Engineer: How does a small protein hold a surface that combines oily helix side chains with an exposed strand edge, whose backbone needs hydrogen-bond partners? The target is an ACT domain-containing protein from Pelorhabdus rhamnosifermentans, and the binder is a 73-residue minibinder.

Target sequence: MKEQLCMIVENQPNVLLRVFRLLARYGLNVDSLSVISTPDRRLLEITLIAEEESVNQQLVKMLHKLIEVVEVKLTGNQVFQKI

Starting binder: SEEEEEEELIAKTIAKAEEILKNVDDEELKKAFYKAKAKGKHKKLEKSHVKVKNLTNEQKIEVLLAIVFLFAQ

The two are predicted to dock like this:
Amino acid sequence: MKEQLCMIVENQPNVLLRVFRLLARYGLNVDSLSVISTPDRRLLEITLIAEEESVNQQLVKMLHKLIEVVEVKLTGNQVFQKI
Amino acid sequence: SEEEEEEELIAKTIAKAEEILKNVDDEELKKAFYKAKAKGKHKKLEKSHVKVKNLTNEQKIEVLLAIVFLFAQ
Repeated sequence: MKEQLCMIVENQPNVLLRVFRLLARYGLNVDSLSVISTPDRRLLEITLIAEEESVNQQLVKMLHKLIEVVEVKLTGNQVFQKI
Repeated sequence: SEEEEEEELIAKTIAKAEEILKNVDDEELKKAFYKAKAKGKHKKLEKSHVKVKNLTNEQKIEVLLAIVFLFAQ
């Protein structure tokens, strides 16, 4: 069963590294990635399709804590946004 | 400088991803990586979609980050 993790993040190398390191730390098993930038290229919308079993609520909470992560959403689950 | 550190980070990540891809039997991923790497100095991608298989989770993450870096430049 697949889950979709969609996030909007600032287009900064160090931010992207931190996000992807969290994905690795929590063992996210990615099937595919899509990325779209805003016209001004300040933000990236990153959509990951992953095995449902590898998607962890703690991962989503940690992503939500990053100041530069604007939005995190799981398909079929509650939308998690920056407070 | 922070700009030099970011450029070095990007270059290191791309180099690691390329090394991983040399030893992987996933032609669609290799194609996506090299397509992103070969984009011209005047061409910008608005969207990229990549499927990943035949890699460990750690390898997937490294290669995907490299593709995002190439896309975001």

Analyst: Every structure here, and every gain, loss or tie, is a computed estimate rather than a measurement. The binder's strand pairs with the target's Asp31, Leu33 and Val35. Its third helix lies across the target's Leu16, Leu17, Phe20 and Leu33, and its first helix meets the target's Pro13.

Engineer: What happens with E6I and I10N in the first helix, plus K44Q in a loop?

Analyst: Computed binding goes down, so the start remains the working design. Binder Ile6 still meets the target's Pro13, but polar Asn10 only grazes it. Gln44 removes a like-charge pairing with the target's Arg41, yet lost nonpolar contact may outweigh that relief.

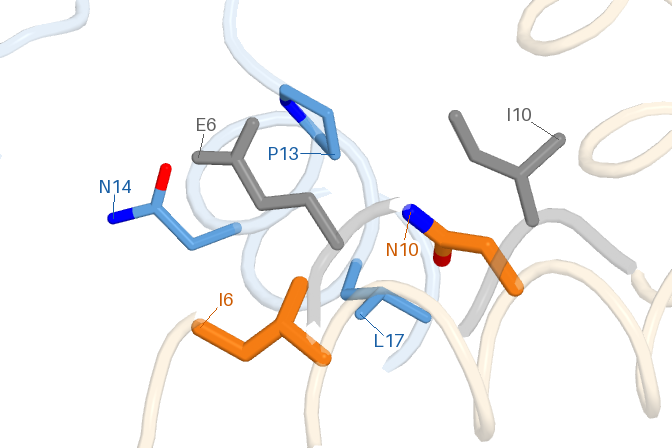
E6I and I10N near target Pro13, Asn14 and Leu17, with old side chains gray, new ones orange and target residues blue. These views use one predicted model apiece and draw its polar contacts as dashes; the description keeps to bonds found in a majority of the models.

Engineer: What about E6K, H42G, L45P and F69M?

Analyst: Predicted binding is stronger, and this becomes the working design. Binder Lys6 and Met69 keep contact with the target's Pro13, though Met69 lacks the old ring's reach to Leu16. Binder Ala72 gains contacts with target Asn11 and Leu44. Loop residues Gly42 and Pro45 make no lasting contact, and no single change can take the credit.

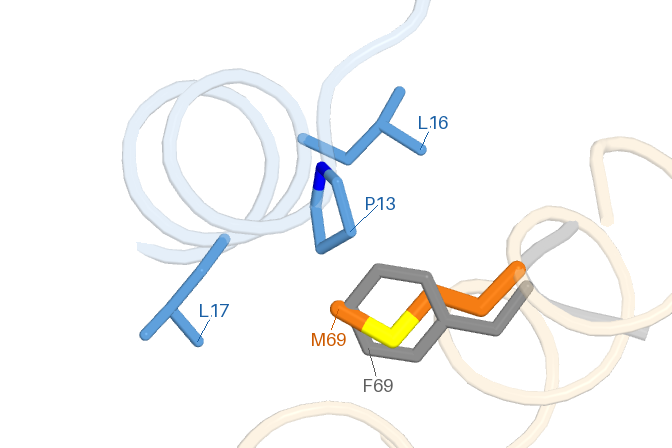
F69M beside target Pro13, Leu16 and Leu17.

Engineer: And E46L, N57E, V68N and M69F?

Analyst: The candidate ranks far worse. The binder sits differently, and all four positions lose their contacts. Binder Val68 had covered the target's Leu16 and Leu33, a greasy spot that plausibly rejects asparagine's amide.

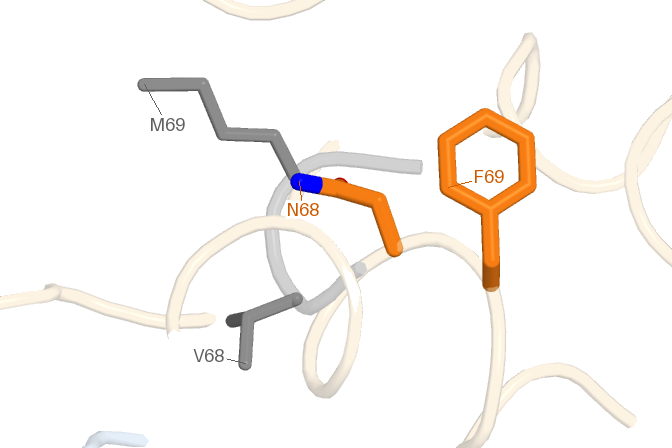
V68N and M69F, with the old binder laid onto the new pose and no target residue close enough to draw.

Engineer: How do I10L, E58G and M69Q fare?

Analyst: The modelled interaction gets weaker. Binder Gln69 hydrogen-bonds to the backbone of target Pro13, but Leu10 loses Ile10's contact with that proline. Gly58, away from the target, may loosen the third helix.

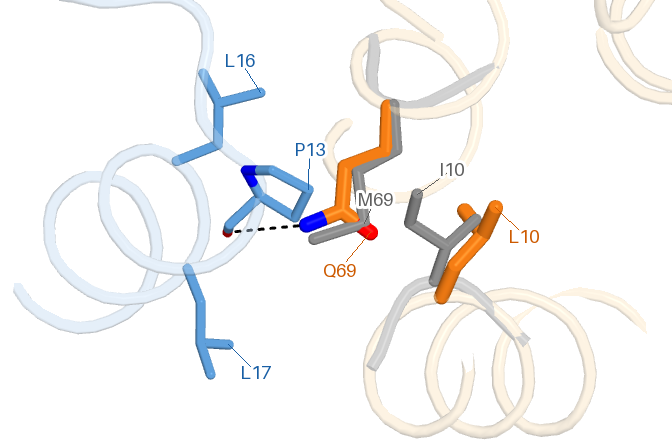
M69Q and I10L near target Pro13, Leu16 and Leu17.

Engineer: Suppose we take K47E, K51R, K60H and L65E.

Analyst: Computed binding goes down sharply. Binder Arg51 gains a salt bridge to target Asp31, but His60 loses the lysine's hydrogen bonds to target Asn29 and the Val30 backbone. Glu65 sets a charge against the target's Leu17 and Phe20, where shedding water is probably costly.

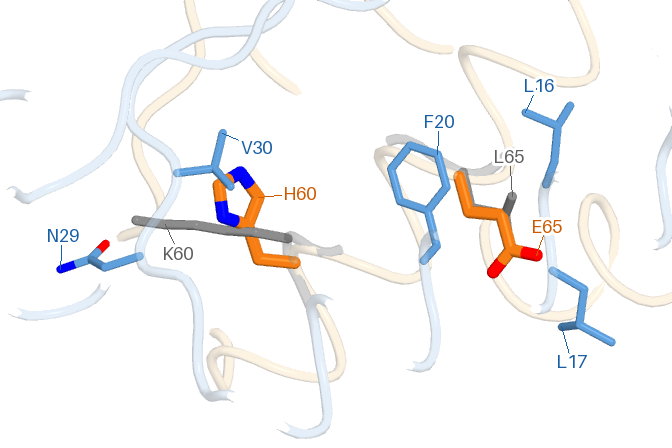
L65E and K60H with target Leu16, Leu17, Phe20, Asn29 and Val30.

Engineer: What of K6Q, K53S and L65K?

Analyst: Predicted binding is much weaker, and the binder's placement is too uncertain to read contacts. Replacing its Leu65 with another charged residue, facing the target's Leu16, Leu17 and Phe20, is a reasonable suspect.

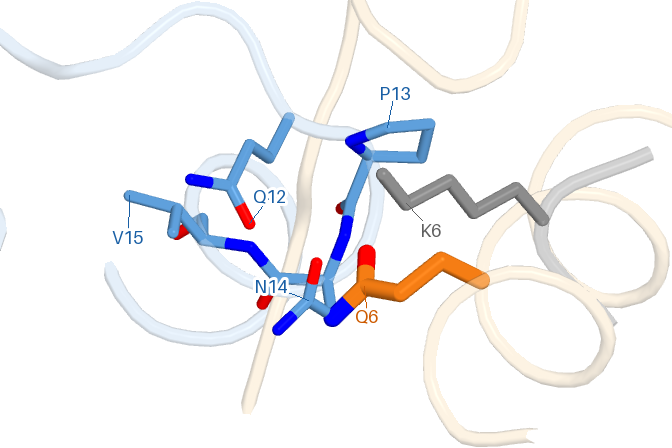
K6Q laid onto the earlier design's pose, near target Gln12, Pro13, Asn14 and Val15.

Engineer: How about E46K, V52L, K53M and E58G?

Analyst: This set is predicted to weaken binding. Binder Lys46 loses the backbone hydrogen bond to target Ser37. Leu52 stays paired with target Asp31 but nestles only against Val30. Valine generally suits strands better, and Gly58 may again cost helix stability.

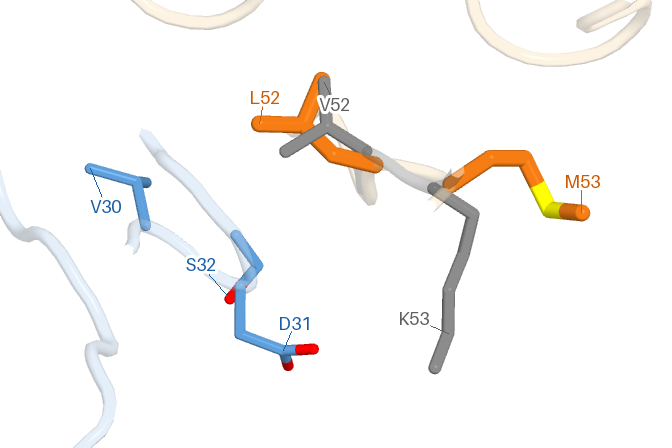
V52L and K53M beside target Val30, Asp31 and Ser32.

Engineer: What do K6F, E46K, L64K and F71Y do?

Analyst: The modelled interaction gets far weaker. Binder Tyr71 leaves the phenylalanine's seat among target Val35, Ile36, Ser37 and Leu44, perhaps because its hydroxyl fits poorly. Lys64 bonds to the target's Val30 backbone but brings charge beside Leu33, and binder Ser48 loses its strand pairing.

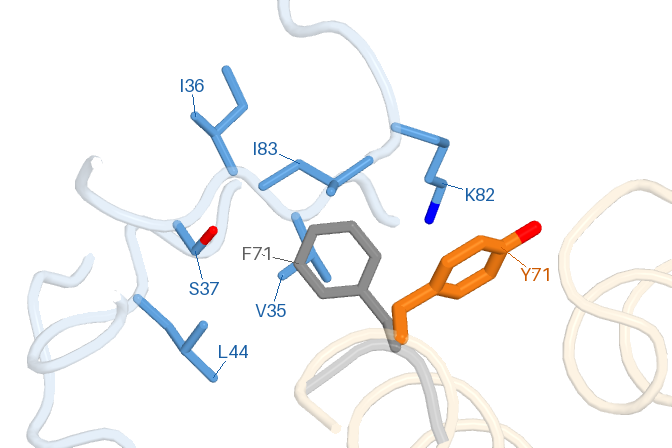
F71Y with target Val35, Ile36, Ser37 and Leu44.

Engineer: And K39R, K47G and N57A?

Analyst: Computed binding goes up, making this the working design. Binder Ala57 gives up a hydrogen bond to target Gly27 but stays against Asn29, while Ile61 now reaches target Leu28. Gly47 only brushes the target, and Arg39 stays clear. Small, helix-friendly alanine may let the helix settle closer, though it is not tested alone.

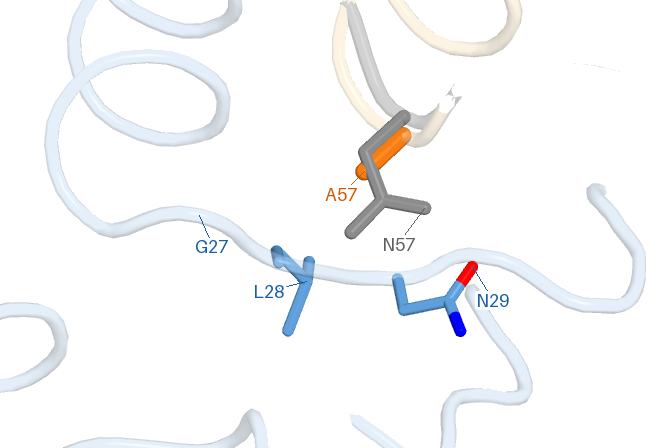
N57A beside target Gly27, Leu28 and Asn29.

Engineer: What follows from K51A, V52T and A57L?

Analyst: That candidate ranks worse. Binder Leu57 adds contact with target Gly27, but Ala51 and Thr52 disengage from the target's strand, and Ser48 and His49 lose hydrogen bonds. The weakened pairing seems to outweigh the added contact.

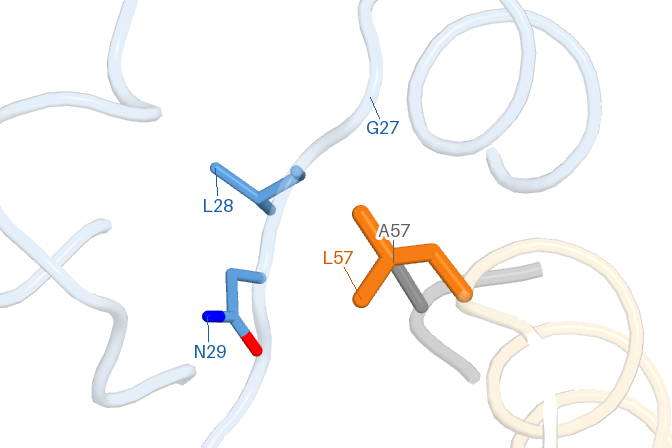
A57L beside target Gly27, Leu28 and Asn29.

Engineer: What about E8A and I14V in the first helix, with E27P and A36L in the second?

Analyst: These are predicted to strengthen binding and join the working design. None of these positions holds a contact with the target before or after, so contacts do not explain the gain. An effect on the binder's own fold is possible.

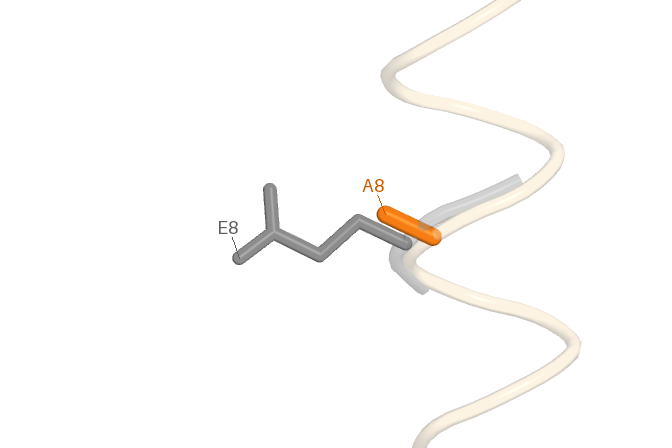
E8A, with no target residue close enough to draw.

Engineer: How do E46Y, K60M, I61M and F71L turn out?

Analyst: Predicted binding is far weaker. Binder Met60 cannot make the lysine's side-chain hydrogen bonds, and Met61 trades the target's Phe20 for Val30. Leu71 keeps target Val35 but loses Ile36 and Leu44, suggesting it is too small for that site.

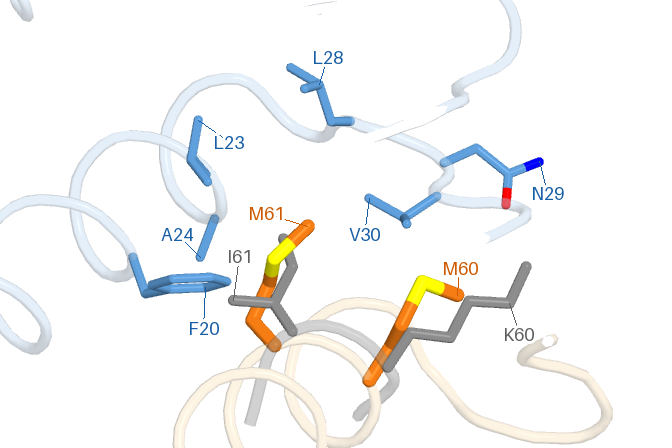
I61M and K60M with target Phe20, Leu23, Ala24, Leu28, Asn29 and Val30.

Engineer: And K44F, S48N, K51R and K60N?

Analyst: Computed binding goes down. Binder Phe44 finds target Pro39, and Asn48 keeps the backbone pairing with Val35. However, the shorter Asn60 bonds only to target Val30, missing Asn29, and binder Ala57 and Ile61 lose contacts in the same target loop.

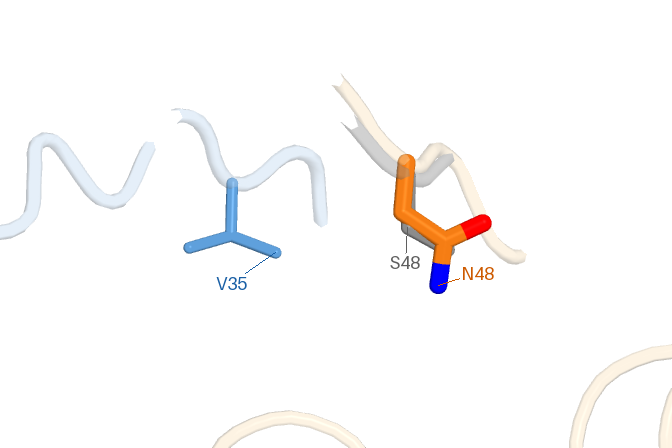
S48N beside target Val35.

Engineer: Consider K44R, E46V, V68F and F71L.

Analyst: The candidate ranks much worse. Binder Phe68 spreads over target Phe20, Leu33, Val35 and Ile46 but leaves Leu16, while Leu71 again reaches only Val35. A broader footprint at 68 does not rescue the set, and its bulk might displace the helix.

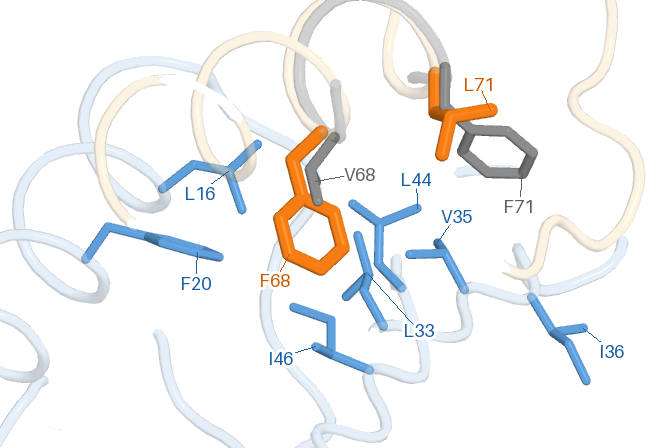
V68F and F71L with target Leu16, Phe20, Leu33, Val35, Leu44 and Ile46.

Engineer: What comes of L9V, L65Y and A72P?

Analyst: The modelled interaction gets much weaker. Binder Tyr65 keeps the leucine's partners, but the shorter Val9 loses target Pro13, Asn14 and Leu17. Pro72 leaves target Leu44 and may distort the helix end, where binder Phe71 loses target Ile36.

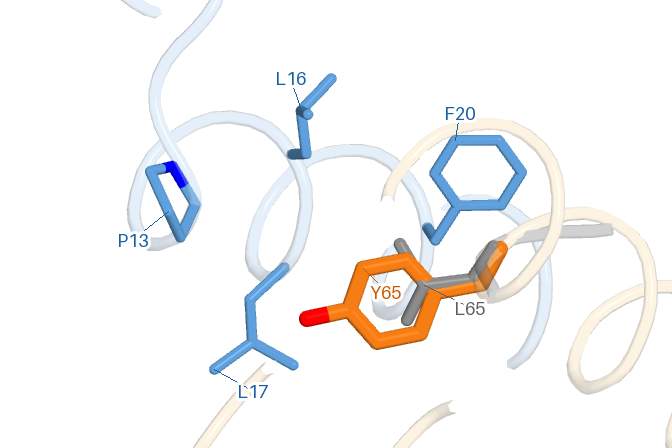
L65Y with target Pro13, Leu16, Leu17 and Phe20.

Engineer: How about V52Y, A57V, F71D and Q73Y?

Analyst: They are predicted to weaken binding greatly. Binder Tyr73 gains hydrogen bonds to target Asn11 and Gln12, but Tyr52 loses its strand pairing. Asp71 hardly reaches the nonpolar site around target Val35, which is probably a poor home for a carboxylate.

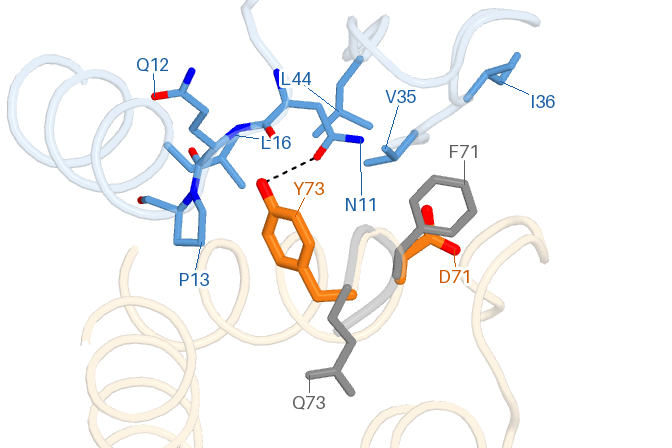
Q73Y and F71D with target Asn11, Gln12, Pro13, Val35, Ile36 and Leu44.

Engineer: And G47I, S48M, H49Y and V52S, in and beside the strand?

Analyst: Computed binding is about unchanged, and the working design stays. The strand slides by two residues: binder Met48 pairs with target Leu33 instead of Val35, and Val50 with Asp31 instead of Leu33. Tyr49 rests on target Ser32, while Ser52 lets go. Backbone pairing apparently can work in another register.

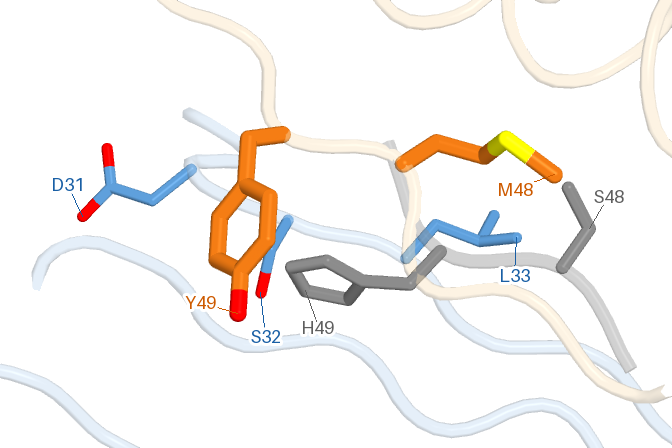
S48M and H49Y near target Asp31, Ser32 and Leu33, with the old binder laid onto the new pose.

Engineer: What about I10K, K44E, K51F and F71L?

Analyst: Predicted binding is weaker. Binder Glu44 could attract target Arg41 but scarcely approaches it, and Phe51 leans on target Ser32. Lys10 loses target Pro13, and Leu71 again gives up Ile36 and Leu44, so reduced nonpolar contact is a plausible cause.

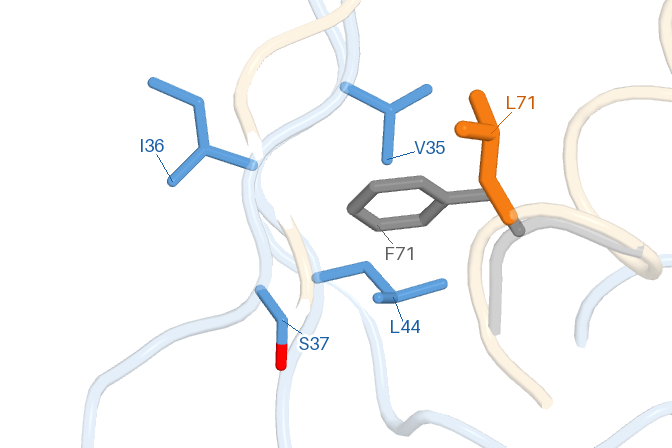
F71L with target Val35, Ile36, Ser37 and Leu44.

Engineer: And V50L, L64V and L65Y?

Analyst: This candidate ranks worse. Binder Leu50 keeps its backbone pairing, and Tyr65 keeps the leucine's partners. Val64 exchanges target Val30 for Phe20, and binder Val52 also loses Val30, so that residue may be less well covered.

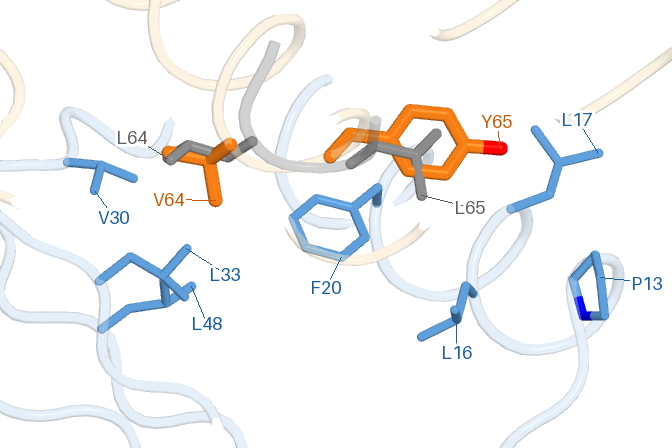
L65Y and L64V with target Pro13, Leu16, Leu17, Phe20, Val30 and Leu33.

Engineer: Which design comes out best?

Analyst: The one carrying E6K, H42G, L45P and F69M, then K39R, K47G and N57A, then E8A, I14V, E27P and A36L. Its predicted binding is far stronger than the start's, with a confidently modelled interface.

Final binder: SEEEEKEALIAKTVAKAEEILKNVDDPELKKAFYKLKARGKGKKPEGSHVKVKNLTAEQKIEVLLAIVMLFAQ

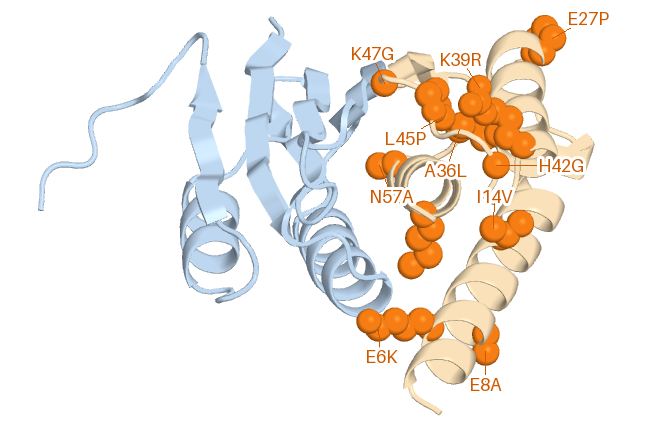
The whole final complex, with the target pale blue, the binder pale orange and side chains that differ from the start as orange spheres.

Engineer: So what does this target want from a binder?

Analyst: The predictions favor a strand that pairs through binder positions 48, 50 and 52, beside a helix with a nonpolar face. On that helix, Ile61, Leu64, Leu65 and Val68 cover the target's patch around Leu16, Phe20 and Leu33, and Phe71 spans target Val35, Ile36 and Leu44. At the rim, they favor binder Leu9, Ile10 and Met69 against target Pro13, a small residue at 57, and Lys60 bonding to target Asn29 and Val30.

Since changes come in groups, each preference is an inference. The predictions argue against charge at binder positions 64, 65 or 71, a polar residue at 68, a smaller side chain at 71, and giving up these central contacts for new ones at the edge.